Researcher: The surface this binder covers combines a hydrophobic patch with several charged side chains, spread over helices and loops of a helix-turn-helix transcriptional regulator from Gammaproteobacteria.

The target sequence is: MLTPLRKLREQQKVTINELSQAVGIDVGNLSRIERGLQRASFERAQRIADFFSKKISVMEIIYPEHRQ

The starting design, a 90-residue minibinder, is: SQRANDRRVRRGYRDLLALFRAGAVPRNYKRARQLFRALREFVREKRANLSPAALRTARRARREYRAFARRHRALFGIDEDDADDEEDDD

Computed backbone of the complex, before any changes:
């Protein structure tokens, strides 16, 4: 199941490398965050939400809860 | 989905409770403020896609966060970033 972050990134056609450069989070951490394997810090989640112009919330990044 | 959004509210509240129980020291207060503000914004954005139970949980989170913030202020003084908590979402 894709997390809300992974879905949005792909919808916006932003590569993981481009997102990494834009928000200052290494590709490994971003990959784990968008797969739901690592929880984003509030600071990282804020930077990601800001990059996507709040089209995704901090809560959706930190708590992807993509079951059902 | 409504289920996922309800779970996010419940998870956020559970994490706030852990901070409240850990004590109103500056580090915990700063973390609780960040989480509560994120939760408040989320509820504002997703209100139409949250269950009544999740909305009740969010209201409880707000009340308990305010009590926690008052305790922090009484113990450690006013934090420069405290002005944001004036508006109620009922």
């Amino acid at each position: 199941m894709l997390t809300p972050l992974r879905k949005l990134r792909e919808q916006q056609k932003v590569t993981i490398n481009e997102l990494s450069q834009a928000v200052g989070i290494d590709v490994g951490n971003l990959s784990r965050i968008e797969r739901g394997l690592q929880r984003a810090s509030f600071e990282r989640a804020q930077r990601i939400a800001d990059f996507f112009s709040k089209k995704i919330s901090v809560m959706e990044i930190i708590y992807p809860e993509h079951r059902q | 989905s409504q289920r996922a959004n309800d779970r996010r509210v419940r998870r956020g509240y559970r994490d706030l409770l852990a901070l409240f129980r850990a004590g109103a020291v500056p580090r915990n207060y700063k973390r609780a403020r960040q989480l509560f503000r994120a939760l408040r914004e989320f509820v504002r954005e997703k209100r139409a896609n949250l269950s009544p139970a999740a909305l009740r949980t969010a209201r409880r989170a707000r009340r308990e966060y305010r009590a926690f913030a008052r305790r922090h202020r009484a113990l450690f003084g006013i934090d420069e970033d405290d002005a944001d908590d004036e508006e109620d979402d009922d």

How do they meet?

Modeller: Binder helix 1 runs past target R39, E60, Y63, P64, E65 and Q68. Helix 2 covers target F42, V58 and M59 and reaches the acidic E43 and E60. All the structures and binding outcomes here are computed, not measured. Each trial mutates the current lead, the best design up to that point.

Researcher: Binder A38, in helix 2, rests against target V58 and M59. Is A38R likely to hurt the interaction?

Modeller: Yes, the predicted loss is large, so the starting design stays. No reliable binding arrangement emerges. Alanine probably fits a tight hydrophobic spot that cannot accommodate a long, charged side chain.

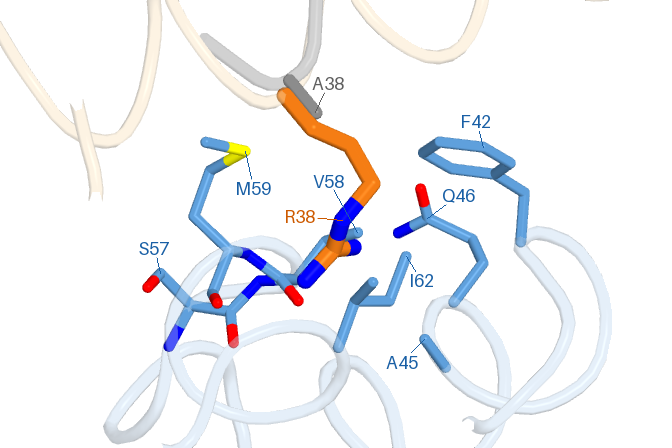
A38R overlaid on the earlier pose, with the old side chain gray, the new one orange and target residues, including V58 and M59, blue. Here and below, any dashes link polar atoms that lie close in one sampled model; the discussion ignores those that don't recur across predictions.

Researcher: Next door, binder L39 touches target M59. Would you keep L39F or drop it?

Modeller: Either way, predicted binding hardly shifts, so leucine stays. Phenylalanine still meets target M59, while binder L35 loses target F42 and binder A38 loses target M59. The larger hydrophobe seems tolerated without offering an advantage.

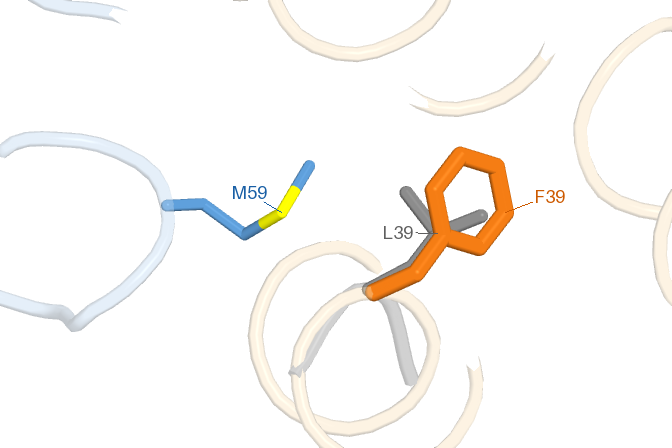
L39F beside target M59.

Researcher: In helix 2, binder L35 contacts target F42 and Y63, and the binder's own F42 lies against target M59 and E60. What do you expect of L35I+F42R?

Modeller: Binding is likely much impaired, and the complex cannot be placed with confidence. A charge against methionine or a branch near the helix backbone could spoil the fit, but their effects cannot be separated.

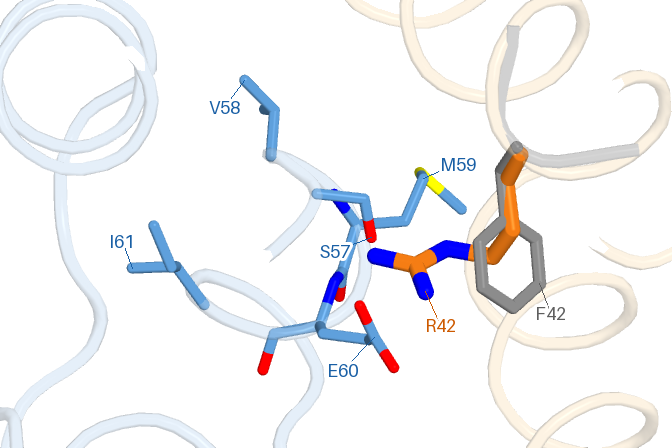
Binder F42R overlaid on the earlier pose, near target V58, M59 and E60.

Researcher: Binder E41, in helix 2, only grazes target K54. Which ranks higher, E41M or the current lead?

Modeller: The variant is predicted to bind more strongly and becomes the current lead. Methionine makes no lasting target contact, and binder L35 loses its contact with target F42, so the contacts do not explain the gain.

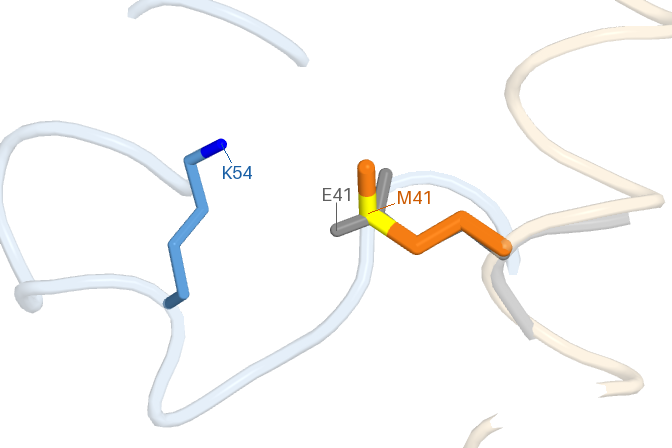
E41M with target K54.

Researcher: Binder R3, in helix 1, now has no stable target partner, while K46 in helix 2 forms a salt bridge with target E60. Is binding better with R3Y+K46N?

Modeller: No, it is predicted to be far worse, with no dependable pose. Neutral, shorter asparagine cannot reproduce the salt bridge, a plausible cause, although the tyrosine may contribute.

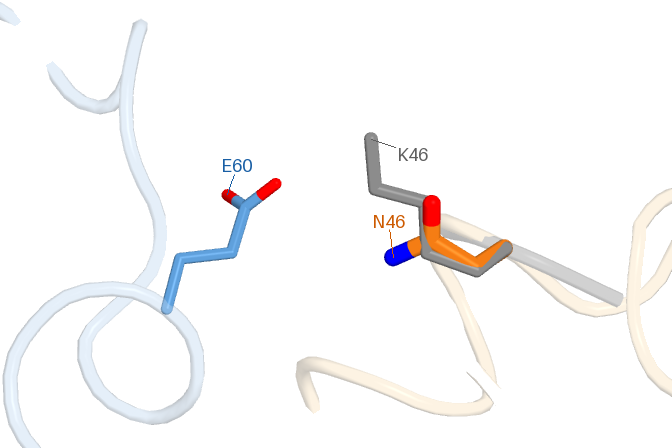
K46N overlaid on the earlier pose, with target E60.

Researcher: Binder Q34, in helix 2, leans on target F42. Would Q34N weaken the interaction?

Modeller: Yes, severely in the prediction, which finds no convincing complex. Asparagine keeps the amide but is one methylene shorter, suggesting that reach toward the target's ring matters.

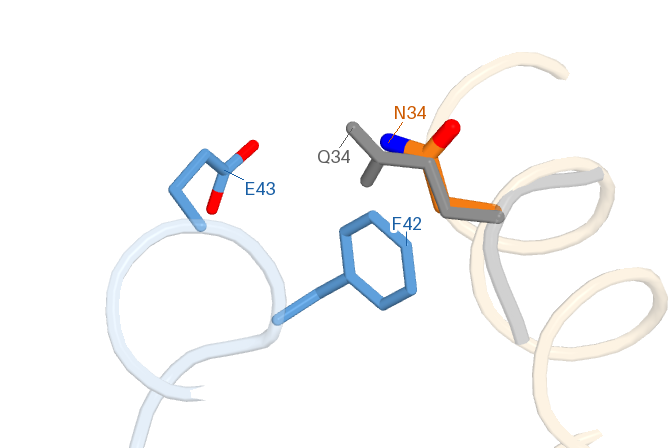
Q34N overlaid on the earlier pose, with target F42 and E43.

Researcher: Binder R11, in helix 1, touches target Y63 and pairs with E65, close to the like charge of target R39. Binder A38 sits on target V58 and M59. Keep or drop R11S+A38G?

Modeller: Drop it; predicted binding suffers greatly and the placement becomes uncertain. Both mutations remove packing surface, and glycine can destabilize a helix, so either could be responsible.

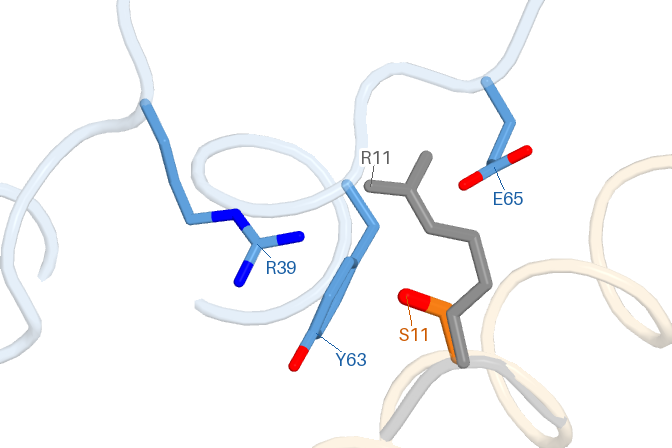
R11S overlaid on the earlier pose, with target R39, Y63 and E65.

Researcher: Binder F42 covers target M59 and E60, while E45, a turn along helix 2, just brushes target S57. What is the outlook for F42I+E45Q?

Modeller: Binding is expected to fall far below the current lead, with no trustworthy pose. Losing the broad aromatic face seems the likelier cause, given how little binder E45 touches, but neither mutation is tested alone.

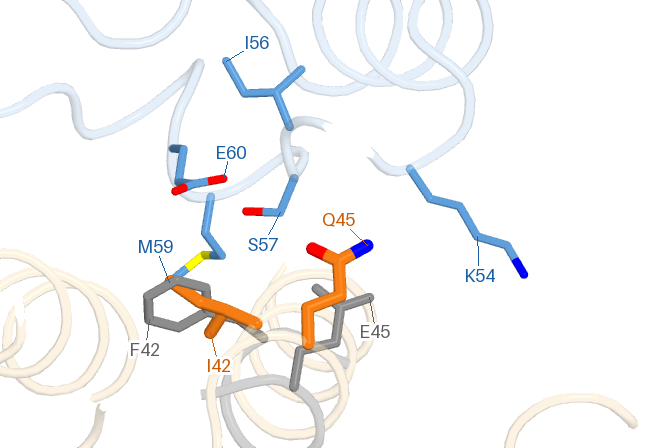
Binder F42I+E45Q with target K54, S57, M59 and E60.

Researcher: Binder R8, in helix 1, lies against target E60, Y63 and E65 and hydrogen-bonds to the backbone of Y63 and P64. Binder L35 also touches target Y63. How does R8E+L35Y rank?

Modeller: The current lead is predicted to bind much more strongly, and the variant has no clear docking position. Glutamate may be repelled by the target's two acids, and tyrosine may crowd the leucine's site.

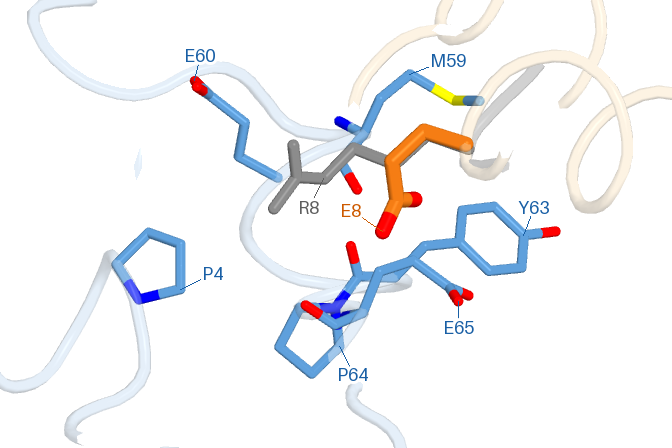
R8E overlaid on the earlier pose, near target E60, Y63, P64 and E65.

Researcher: R8K+D90E changes that same arginine, plus a binder loop residue with no regular target contact. Does it bind better?

Modeller: No, modelled binding is far worse. Binder K8 forms a salt bridge with target E65 and keeps the backbone bond to Y63, but loses the one to P64. Binder R7 and R11 lose target E65, while binder A4 gains it and L35 regains target F42. Since binder E90 remains unengaged, I suspect positive charge alone is insufficient at position 8.

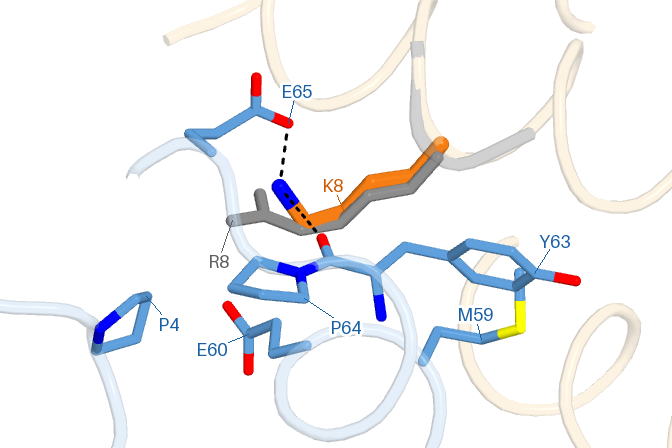
R8K with target E60, Y63, P64 and E65.

Researcher: Binder R11 still contacts target Y63 and E65 near R39, and binder F76, in helix 3, has no steady partner on the target. Is R11H+F76Y likely to hurt?

Modeller: No, it is predicted to help, and both mutations join the current lead. Binder H11 rests on target Y63 and hydrogen-bonds to E65, while binder Y76 makes no lasting contact. Relieving repulsion from target R39 may outweigh the lost salt bridge, though neither mutation can take sole credit.

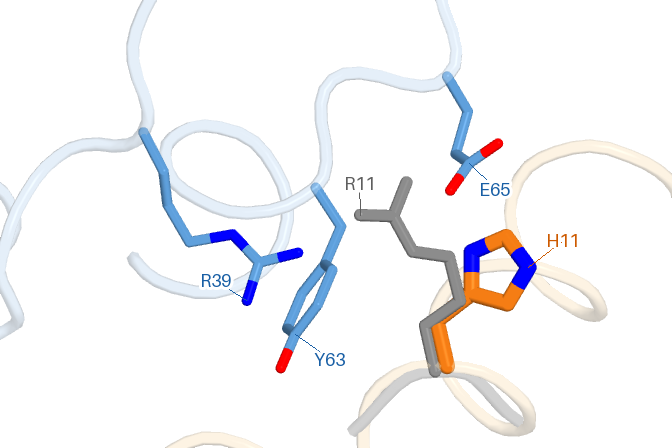
R11H with target R39, Y63 and E65.

Researcher: Binder R7, in helix 1, touches target Q68 and E65, forming a salt bridge with the latter. Would you keep R7G?

Modeller: Keep it; predicted binding improves, making this the current lead. Glycine scarcely reaches target E65, so the contacts offer no explanation. A salt bridge in a model need not mean that its side chain helps overall.

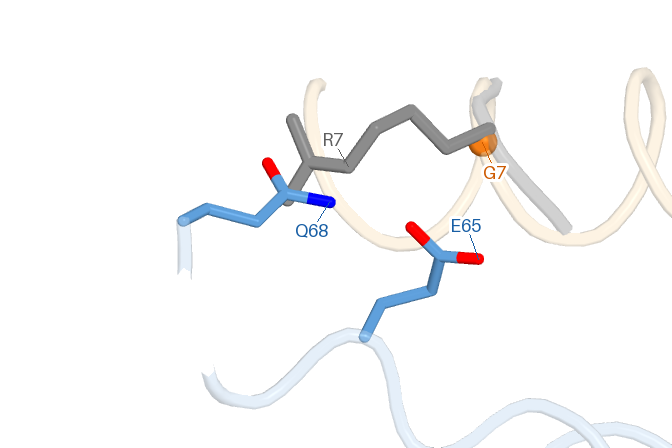
R7G with target E65 and Q68.

Researcher: Binder A24 is in a loop, without consistent target contact. What is the expected outcome of A24P?

Modeller: Binding is likely comparable, and the mutation is not carried forward. Proline does not engage the target either, and the loop presumably tolerates its rigidity.

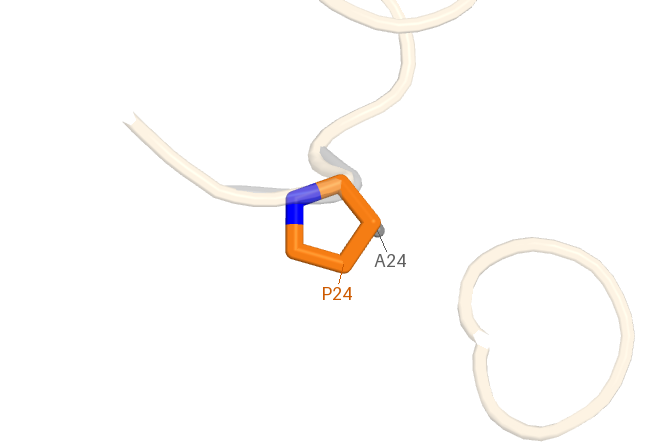
A24P, with no target residue near enough to draw.

Researcher: Binder D15, in helix 1, forms a salt bridge with target R39 and both touches and hydrogen-bonds to target Y63. Which binds more strongly, D15L or the current lead?

Modeller: The current lead, by a wide predicted margin. The variant yields no credible pose. Leucine can make neither polar interaction, which probably accounts for the loss.

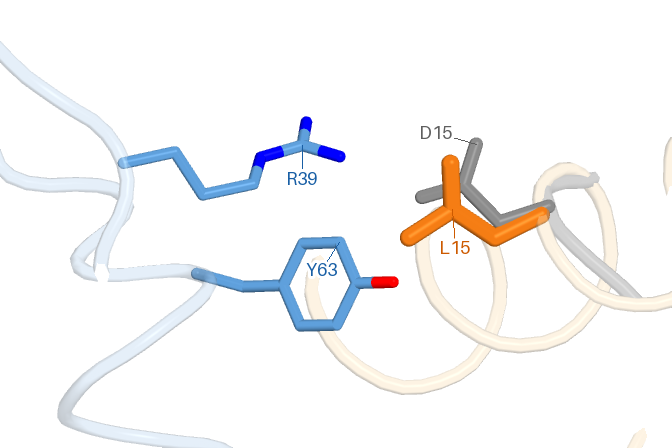
D15L overlaid on the earlier pose, with target R39 and Y63.

Researcher: R8N+D15V replaces both that aspartate and the binder arginine holding the backbone of target Y63 and P64. Does binding improve?

Modeller: No, it is computed to be much worse, and the pose is unresolved. Asparagine probably lacks arginine's reach, and valine cannot pair with target R39. Either might suffice.

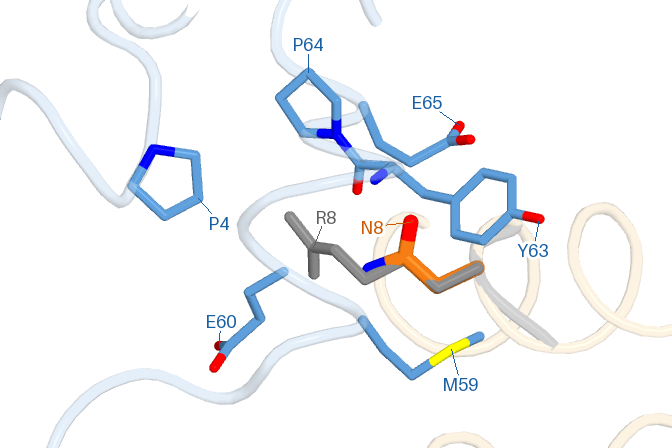
R8N overlaid on the earlier pose, near target E60, Y63, P64 and E65.

Researcher: Binder G7 makes only glancing contact with target E65. Would G7L harm the interaction?

Modeller: No, predicted binding stays about the same, and glycine remains. Leucine settles against target E65 without evident benefit. Because such different residues perform alike, the earlier gain probably reflects removing arginine more than introducing glycine.

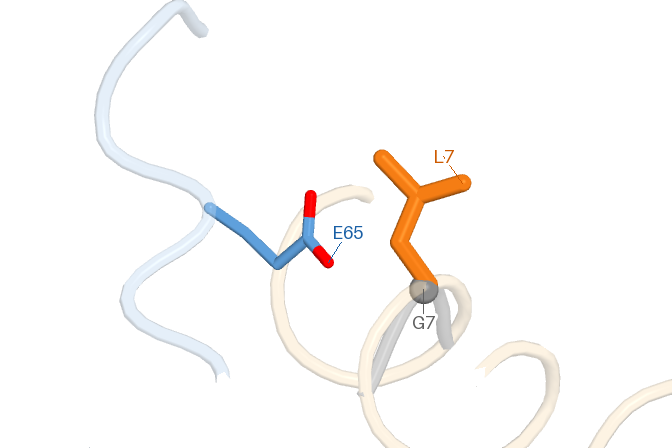
G7L beside target E65.

Researcher: Binder R8 spans target E60, Y63, P64 and E65, and binder F42 meets target M59 and E60. Keep or drop R8M+F42L?

Modeller: Drop it; expected binding falls sharply. Binder M8 touches target M59 and E60 without the backbone hydrogen bonds, and binder L42 retains only M59. Binder L35 gains target M59, but binder H11 loses its bond to target E65, A38 loses target V58, and L39 loses target M59. Hydrophobic contact apparently cannot replace the polar network, though the missing ring may also matter.

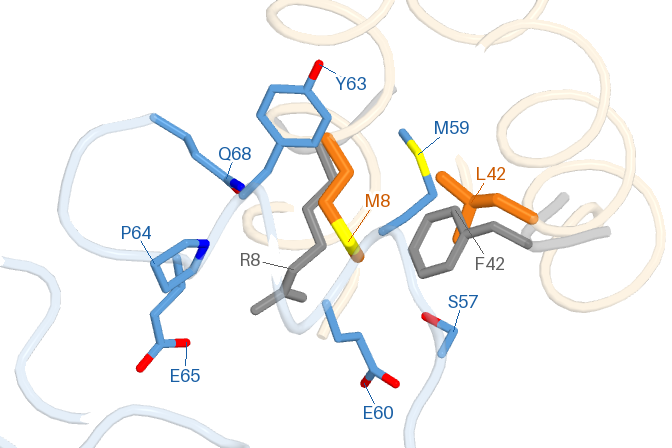
Binder R8M+F42L with target M59, E60, Y63, P64 and E65.

Researcher: What do you expect from R8Y alone, replacing the arginine that bonds to the target backbone at Y63 and P64?

Modeller: Binding is predicted to be greatly impaired, with no well-defined complex. Tyrosine offers bulk but lacks arginine's charge and multiple hydrogen-bond donors, a combination this site seems to need.

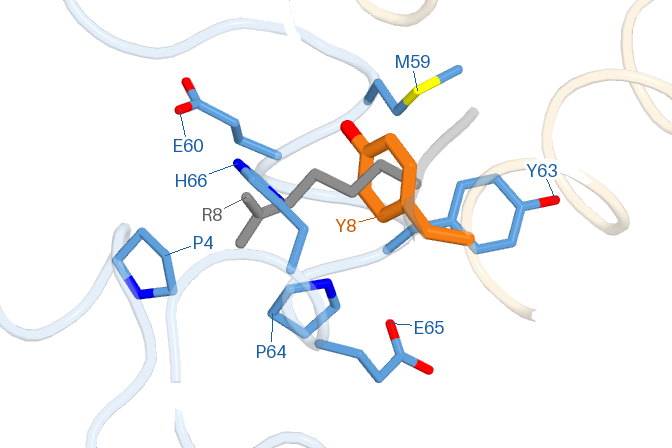
R8Y overlaid on the earlier pose, near target E60, Y63, P64 and E65.

Researcher: Which design is best overall?

Modeller: The one carrying R7G+R11H+E41M+F76Y. Its predicted binding is far better than the starting design's, and its interface is modelled with confidence.

Its sequence is: SQRANDGRVRHGYRDLLALFRAGAVPRNYKRARQLFRALRMFVREKRANLSPAALRTARRARREYRAFARRHRALYGIDEDDADDEEDDD

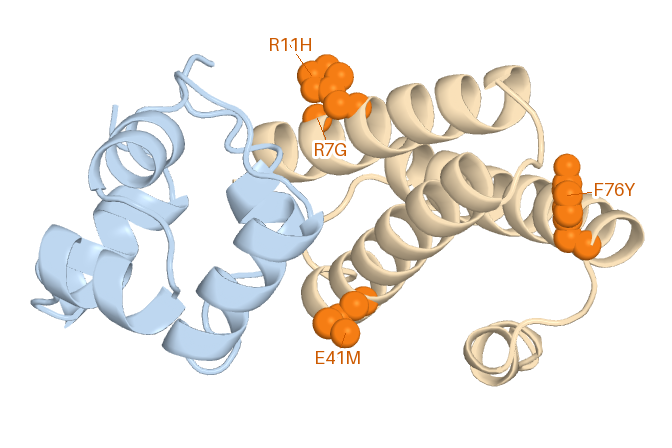
The whole final complex, with the target pale blue, the binder pale orange and side chains that differ from the start as orange spheres.

Researcher: What does this target want from a binder?

Modeller: On binder helix 1, the predictions favor precise polar contacts: arginine at 8 for the backbone of target Y63 and P64, and aspartate at 15 for target R39 and Y63. Histidine at 11 appears to suit target Y63 and E65, though its support comes jointly with F76Y. At binder position 7, glycine or leucine is preferred to arginine.

On helix 2, they favor a close fit: glutamine at 34 against target F42, small alanine at 38 against target V58 and M59, and leucine or phenylalanine at 39. Methionine at 41 helps for reasons that remain unclear. Binder L35, F42 and K46 look worth retaining for hydrophobic packing and the salt bridge to target E60, although that evidence comes from paired mutations.

The predictions argue against putting a bulky, charged residue at binder position 38, shortening Q34, making D15 hydrophobic, or replacing R8, probably even with lysine.